User: A glutamine on a helix lies at the heart of this site, on the DUF304 domain-containing protein from a Saprospiraceae bacterium. The binder is a nanobody.

Target: MEPIVYTTPAILWDGAKQLPGQLVLRETELHFHPDTFQKSHLSLIIRLREIDLLEEYLVFDLARNGLRIGSRGQKADLFVMEEVTAFRRALQEQLSRLI

Starting nanobody: QVQLQESGGGLVQAGGSLRLSCAASGGTISDYNMAWFRQAPGKAREFAAGIFRSDGSTDYEDSVKGRFTISRDNAKNTMYLQMNSLKPEDTAVYYCAANDFPDIKNPRNSVLYDYWGKGTQVTVSS

Computed backbone of the complex, before any changes:
């Protein structure tokens, strides 16, 4: 298991539903783990090499604490977190190191 | 922070030349990695050329290598793309882009670039 570079509580949007959990940045992968064990099947792994979209966005037109992450040209995953810019920059730093 | 504005696009016949400019304000271009990306109609945006802050080295996508030259003029705070021997397949909107990461292993990855211009159209007719 690669070391954790950065971690933050985050909400993942599942359609109109909010799925609270932990977003864990590793050296080559990004992992989302729901807070509730009953929803562990909704865990998400994103390979950093496959990321092709990374954008901050306004949540409810109120706070710029959303982050859109797209991979392989697929529809983006939408996250909400408190320190969005810090997370985005940490993610970009790991991306900058990949060959 | 830094704001980027492209100019120099237009219509040119195949075999012709154009020089694109990317003027920067609100930041000094030598502090940034800079690149040109292009997007042809109906296609994804693609890396064309880059010039990097660490050593001023350059990188070119294979289809433009030998025909395009990226450069910058620090006194004018402007990056350039000299495009020679233009082909119809070079038709695209050209975007300048910048980031401030100190060391990049994969500089062609557009998600690393935080600052973008609005784009300038280049059309190459046969």
């Amino acid at each position: 298991m690669e070391p954790i570079v950065y971690t933050t509580p985050a909400i993942l949007w599942d359609g109109a539903k909010q799925l609270p959990g932990q977003l864990v940045l590793r050296e080559t992968e990004l992992h989302f783990h729901p807070d509730t064990f009953q929803k562990s099947h909704l865990s998400l792994i994103i390979r950093l090499r496959e990321i092709d979209l990374l954008e901050e966005y306004l949540v409810f037109d109120l706070a710029r604490n959303g982050l859109r992450i797209g991979s392989r040209g697929q529809k983006a995953d939408l996250f909400v977190m408190e320190e969005v810019t810090a997370f985005r920059r940490a993610l970009q730093e790991q991306l900058s190191r990949l060959i | 922070q830094v704001q980027l504005q492209e100019s120099g696009g237009g219509l040119v016949q195949a075999g012709g030349s154009l020089r694109l400019s990317c003027a920067a304000s609100g930041g000094t271009i030598s502090d940034y990695n800079m690149a040109w990306f292009r997007q042809a109609p109906g296609k994804a945006r693609e890396f064309a050329a880059g010039i990097f802050r660490s050593d001023g080295s350059t990188d070119y996508e294979d289809s433009v290598k030998g025909r395009f030259t990226i450069s910058r003029d620090n006194a004018k705070n402007t990056m350039y793309l000299q495009m020679n021997s233009l082909k119809p397949e070079d038709t695209a909107v050209y975007y300048c882009a910048a980031n401030d990461f100190p060391d990049i292993k994969n500089p062609r990855n557009s998600v690393l670039y935080d600052y973008w211009g609005k784009g300038t159209q280049v059309t190459v007719s046969s």

How do the two meet?

Model: That glutamine is the target's Q92. All structures and outcomes here are computed, and none has been measured. Numbering runs sequentially along each chain, without an antibody scheme.

The nanobody binds through its CDR3 loop. Its F101 and L112 lie against Q92 and neighboring helix residues, while its D100 and D114 pair with target arginines. V111 rests on the target's strand at D52 to L54, and K105 and N106 make backbone hydrogen bonds near the helix's end. Every swap is in CDR3, and each mutant is compared with the reference, the best design up to that point.

User: What does F101N do?

Model: It comes out behind in the prediction. The phenylalanine covers the target's R89, Q92 and E93, whereas asparagine only grazes Q92, E93 and S96. The binder's N106 gains hydrogen bonds, but its D103 moves near the similarly charged E93. Even polar helix residues have carbon-rich stems, which probably suit a broad ring.

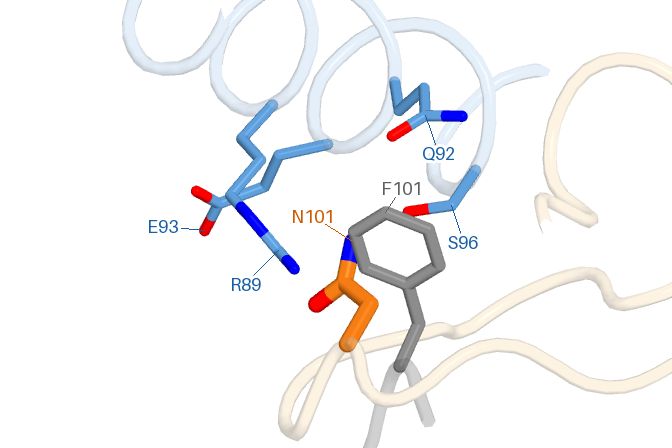
F101N beside target R89, Q92, E93 and S96, with the old side chain gray, the new one orange and the target's residues blue. Here and below, any dashes link polar atoms that lie close in one sampled model; only those that persist from model to model count as bonds in the text.

User: And F101Y+L112T?

Model: The pair falls far behind, with no reliable pose predicted. Tyrosine adds a hydroxyl to the ring, and threonine shortens the side chain that lay on the target's Q92, L95 and S96. Either swap could be responsible.

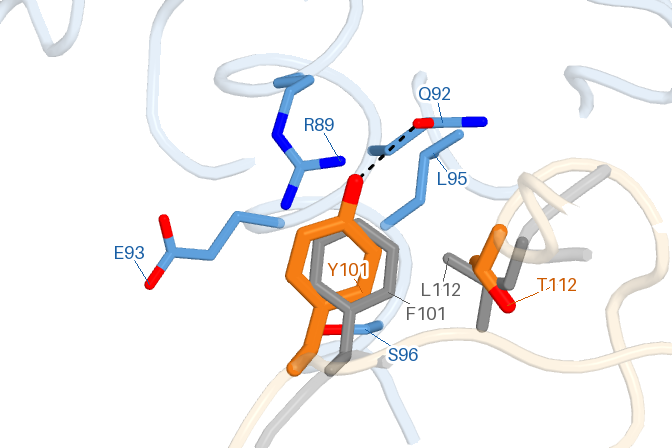
F101Y+L112T with target R89, Q92, E93, L95 and S96.

User: How about D100E+F101G?

Model: This mutant also lands far behind, and the prediction cannot place it with confidence. Glutamate lengthens the acid that paired with the target's R89, while glycine removes the ring and loosens the backbone. Their effects cannot be separated.

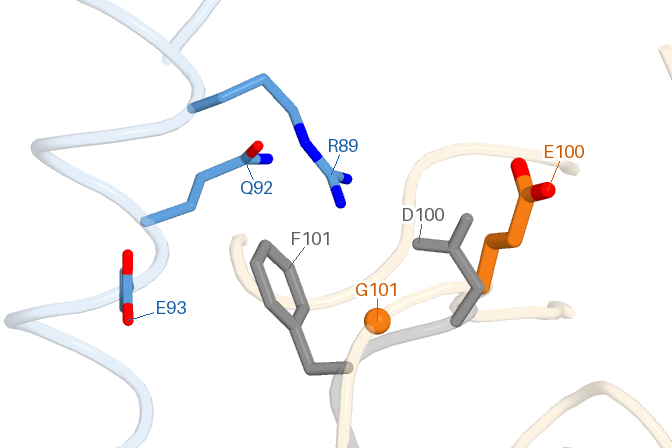
D100E+F101G laid onto the reference's pose, with target R89, Q92 and E93.

User: What happens with L112N alone?

Model: The prediction puts it far behind. Leucine's fit against the target's Q92, L95 and S96 gives way to an uncertain pose. Asparagine is similar in size but polar, so this spot beside L95 seems to need a hydrophobic side chain.

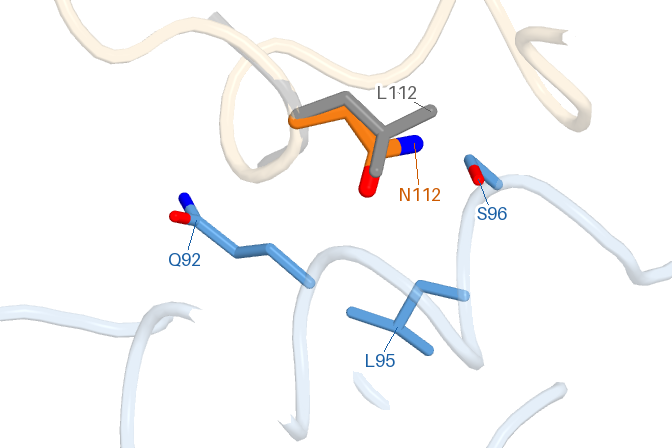
L112N with target Q92, L95 and S96.

User: And L112N+D114I?

Model: Far behind again, without a dependable predicted pose. Isoleucine cannot make the aspartate's salt bridges to the target's R88 and R89, or its hydrogen bond to Q92. But L112N already unsettles the complex alone, so this says little about position 114.

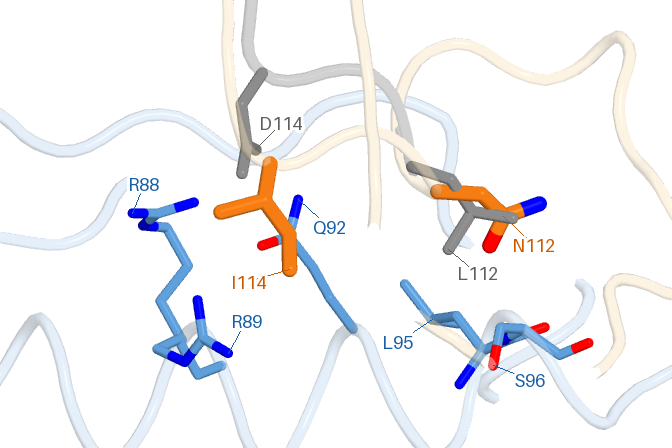
L112N+D114I with target R88, R89, Q92, L95 and S96.

User: What about N109R?

Model: It comes out ahead in the prediction and becomes the reference. Asparagine hardly reaches the target's I51. Arginine extends to hydrogen-bond with the backbone of L48, R49 and I51, and lies against R49. Elsewhere, the binder's K105 gains contact with L98, and L112 loses its contact with Q92. The likely benefit is a long side chain engaging a part of the target that was scarcely used.

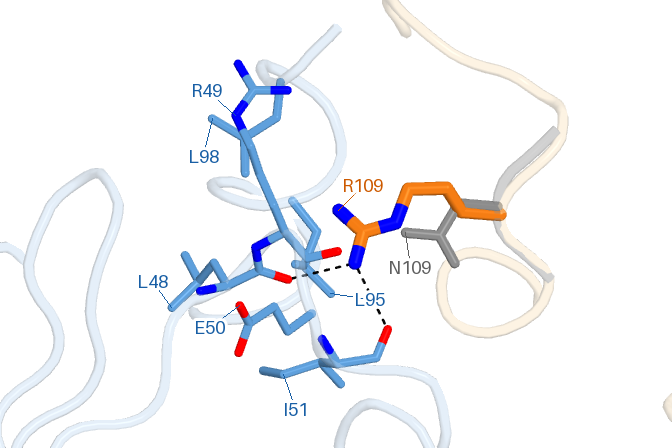
N109R with target L48, R49, E50, I51, L95 and L98.

User: How does N106G fare on that reference?

Model: It ends up behind in the prediction. Here the asparagine only brushes the target's L98 and I99. Glycine makes a backbone hydrogen bond with L98, but the binder's K105 stops resting on that residue. Added loop flexibility may cost more than the new bond returns.

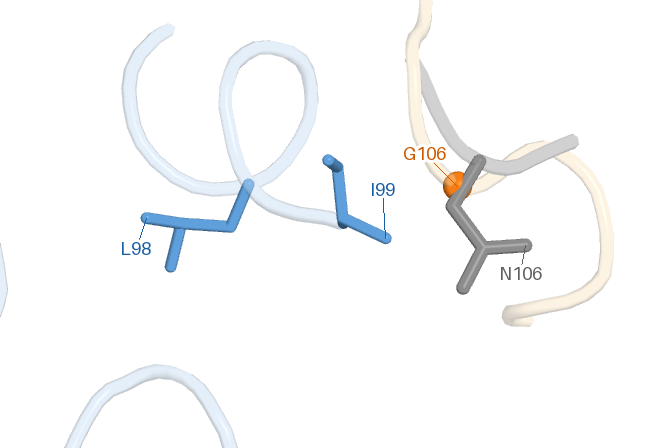
N106G with target L98 and I99.

User: What does F101L+D114L give?

Model: A mutant that is far behind in the prediction. Leucine at 101 keeps the ring's contacts with the target's Q92, E93 and S96 but misses R89. Leucine at 114 leans on R88, giving up the salt bridges to R88 and R89 and the hydrogen bond to Q92. Both swaps withdraw from R89, and neither can be assigned the loss alone.

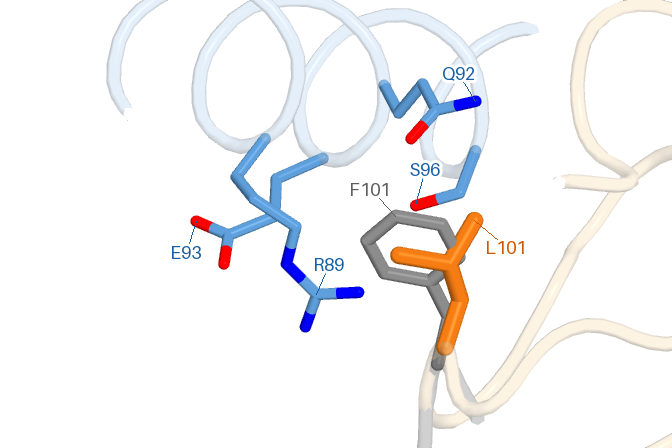
The F101L swap with target R89, Q92, E93 and S96.

User: And F101N, with R109 in place?

Model: The prediction places it behind. This time asparagine touches the target's R89 and hydrogen-bonds to its backbone and to Q92, but the ring's cover of E93 and S96 is gone. The binder's D103 approaches E93, I104 settles on Q92, and K105 loses its hold on S96, L98 and I99. The new polar bonds apparently do not make up for the ring and the shifted loop.

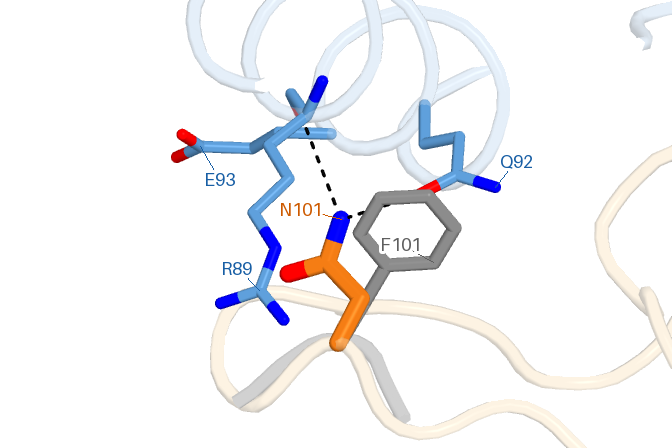
F101N with target R89, Q92 and E93, the old binder laid onto the new pose.

User: What about D103E+Y113N?

Model: Together they come out ahead in the prediction, making this the new reference. Their own contacts do not explain it: either acid at 103 just grazes the target's S96, and position 113 goes from a faint touch on Q92 to no lasting contact.

The visible changes lie elsewhere. The binder's V111 gains I51, and R109 trades its backbone bonds to L48 and I51 for one to I99, staying near the positive R49 without resting on it. The pair may reshape the loop, though neither swap can be credited separately.

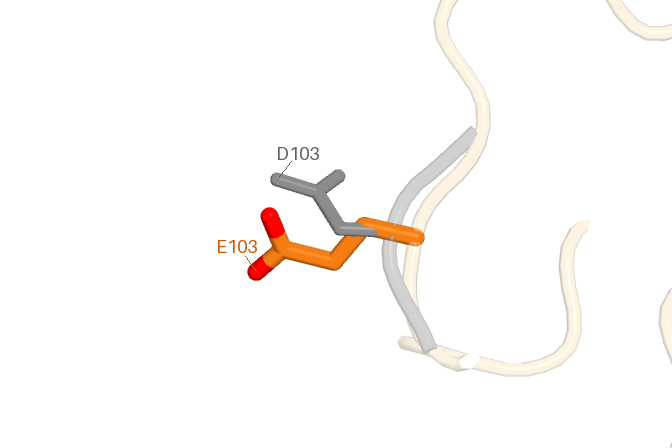
The D103E swap, with no target residue close enough to be drawn.

User: How does N106G do in this setting?

Model: It drops far behind in the prediction. Asparagine now rests on the target's I99, and glycine keeps no stable contact. The binder's F101 loses S96, and R109 swings from I99 back to L48 and I51. Both glycine mutants are consistent with N106 helping to hold the loop in shape.

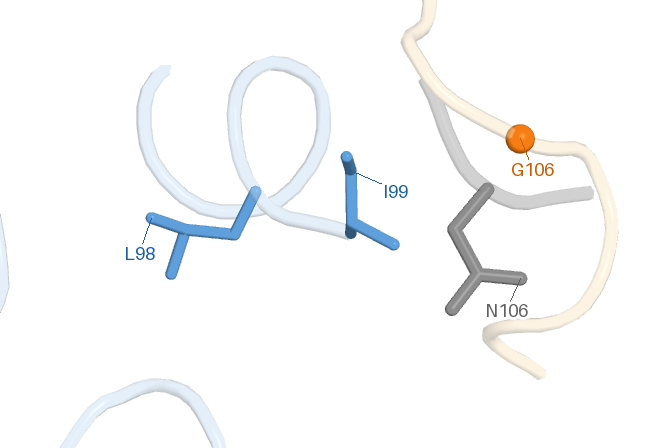
N106G with target L98 and I99.

User: And F101N+N106G?

Model: Far behind is the prediction, with no trustworthy pose. This removes both the ring on the target's helix and the side chain on I99. Each swap has been unfavorable alone, so both may contribute.

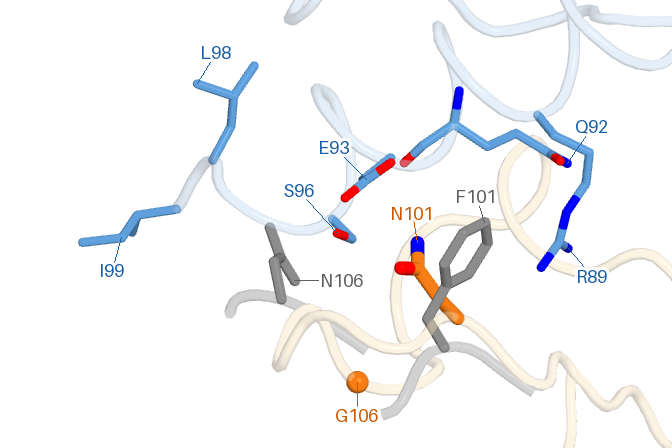
F101N+N106G laid onto the reference's pose, with target R89, Q92, E93, S96, L98 and I99.

User: What of F101N by itself on this reference?

Model: It too comes out far behind in the prediction. Without the ring over the target's R89, Q92, E93 and S96, no convincing pose emerges. The same swap has now lost on three backgrounds, which suggests that the ring anchors the loop.

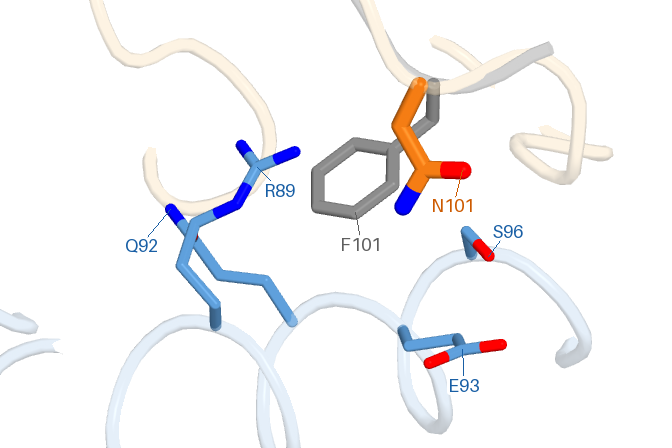
F101N laid onto the reference's pose, with target R89, Q92, E93 and S96.

User: What does D114E do?

Model: The prediction leaves it far behind. Glutamate keeps the salt bridges to the target's R88 and R89 and lies along R88, but loses the hydrogen bond to Q92. The binder's L112 also leaves Q92, and R109 shifts from I99 toward L48, R49 and I51. Charge alone seems insufficient: aspartate's shorter reach probably lets it serve the arginines and the glutamine together.

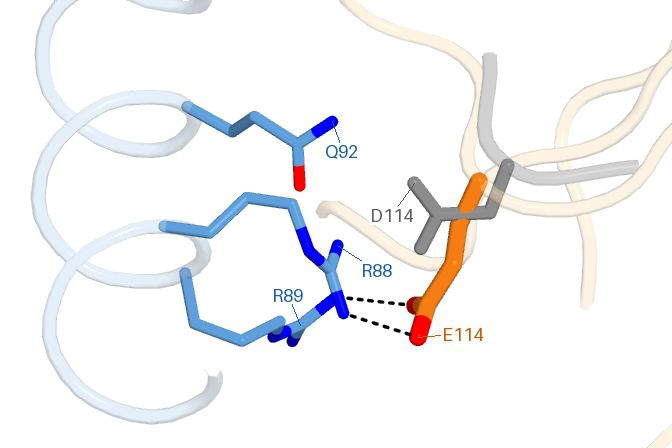
D114E with target R88, R89 and Q92.

User: And F101N+D114G?

Model: This pair finishes far behind, its predicted pose unresolved. It removes both the ring and the acid that flank the target's R89 and Q92. F101N alone already has this effect, so glycine's share is unknown.

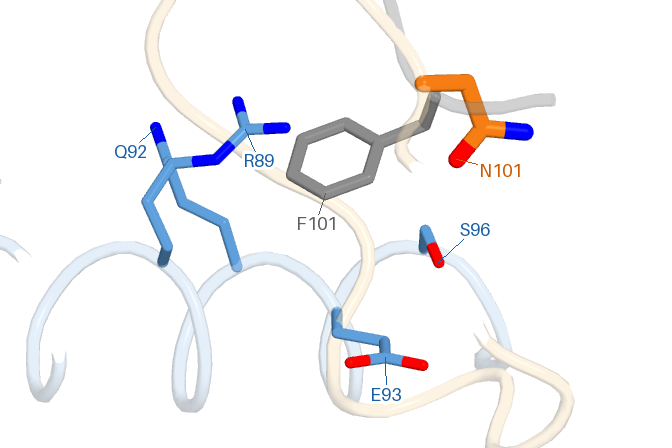
The F101N swap, with the mutant laid onto the reference's pose, beside target R89, Q92, E93 and S96.

User: How about R109Y?

Model: Tyrosine comes out ahead in the prediction and is carried forward as the reference. Arginine touches the target's L98 and bonds to the I99 backbone, but puts positive charge near R49. Tyrosine keeps that backbone bond, adds a hydrogen bond to R49, and nestles against R49, L95, L98 and I99. A neutral ring with a polar tip plausibly suits this hydrophobic patch edged by an arginine.

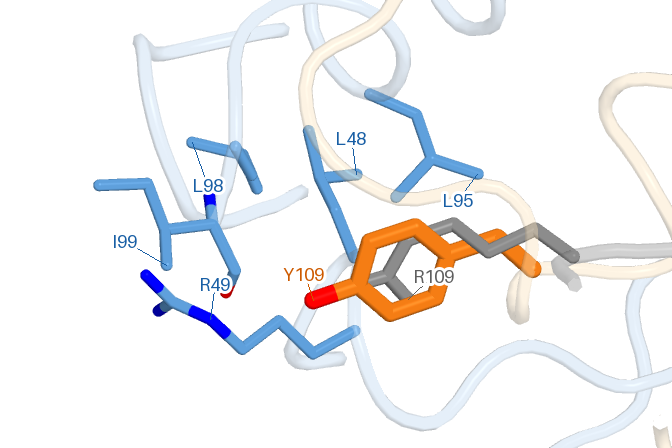
R109Y with target L48, R49, L95, L98 and I99.

User: What happens with D100N+I104L?

Model: It falls far behind, and the prediction offers no firm pose. Asparagine lacks the charge for the salt bridge with the target's R89, while isoleucine at 104 only skimmed S96. The lost charge is a tempting explanation, but different branching at 104 could also disturb the loop.

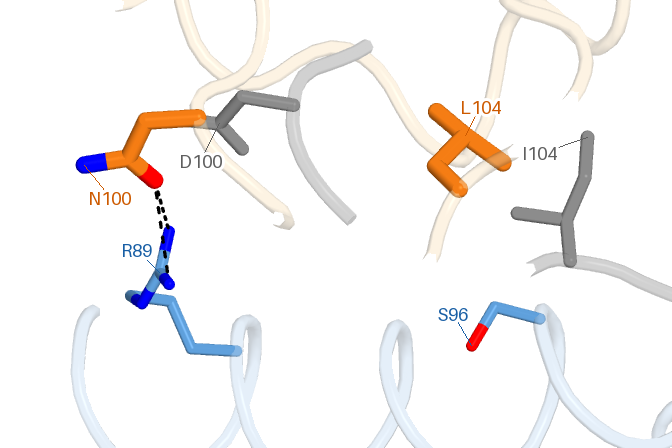
D100N+I104L with target R89 and S96.

User: And Y109L?

Model: Leucine comes out far behind in the prediction. It barely reaches the target's L95, losing tyrosine's hydrogen bonds and its fit against R49, L98 and I99. The binder's N106 also loses I99. Hydrophobicity alone seems inadequate here, since the favored residues, arginine and tyrosine, both offer reach and a hydrogen-bonding tip.

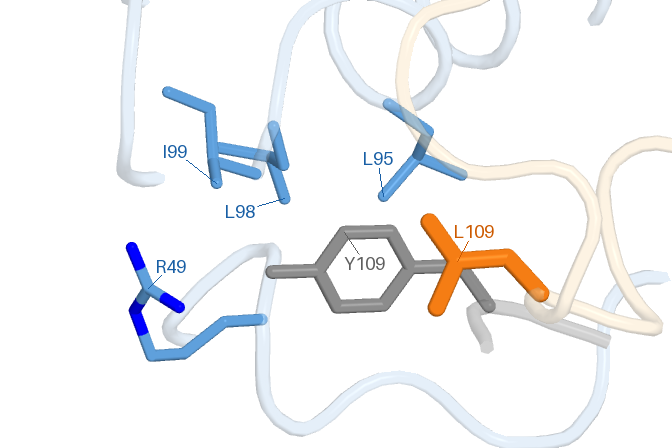
Y109L with target R49, L95, L98 and I99.

User: What about E103Q?

Model: That mutant is far behind, with no secure pose in the prediction. The glutamate only grazes the target's S96, so direct contacts do not explain the loss. Glutamine has nearly the same shape, which hints that the negative charge matters, perhaps to the loop's conformation.

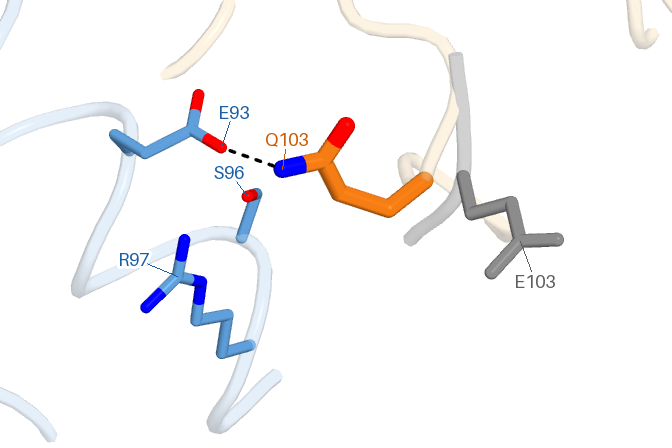
E103Q with target E93, S96 and R97.

User: Which design is best overall?

Model: The one carrying D103E+N109Y+Y113N. It comes out far ahead of the starting nanobody in the prediction, with a confidently modelled interface.

Its sequence: QVQLQESGGGLVQAGGSLRLSCAASGGTISDYNMAWFRQAPGKAREFAAGIFRSDGSTDYEDSVKGRFTISRDNAKNTMYLQMNSLKPEDTAVYYCAANDFPEIKNPRYSVLNDYWGKGTQVTVSS

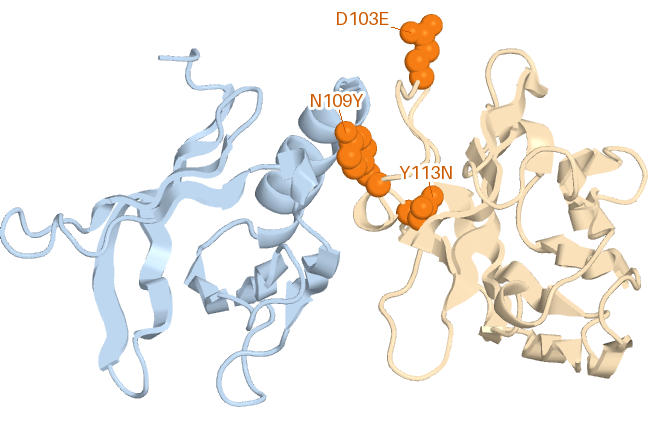
The whole final complex, with the target pale blue, the binder pale orange and the side chains that differ from the start as orange spheres.

User: So what does this target want from a binder?

Model: The predictions favor a loop that follows the helix around the target's Q92, with acids at one end and a ring at the other. At the charged end, they favor the binder's aspartate 114 bridging R88 and R89 while bonding to Q92. Aspartate 100 also pairs with R89, though it is never changed alone.

In the middle, they favor phenylalanine at 101 across R89, Q92 and E93, and leucine at 112 against L95. V111 and K105, which are never swapped, hold the strand and the helix's end. At position 109, tyrosine does best, reaching both R49 and the hydrophobic L95, L98 and I99. The predictions also favor keeping N106, and E103 together with N113, despite their few direct contacts.

The swaps to avoid, on these predictions, are asparagine at 101 or 112, glycine at 106, leucine at 109, a longer acid at 114 and neutral glutamine at 103.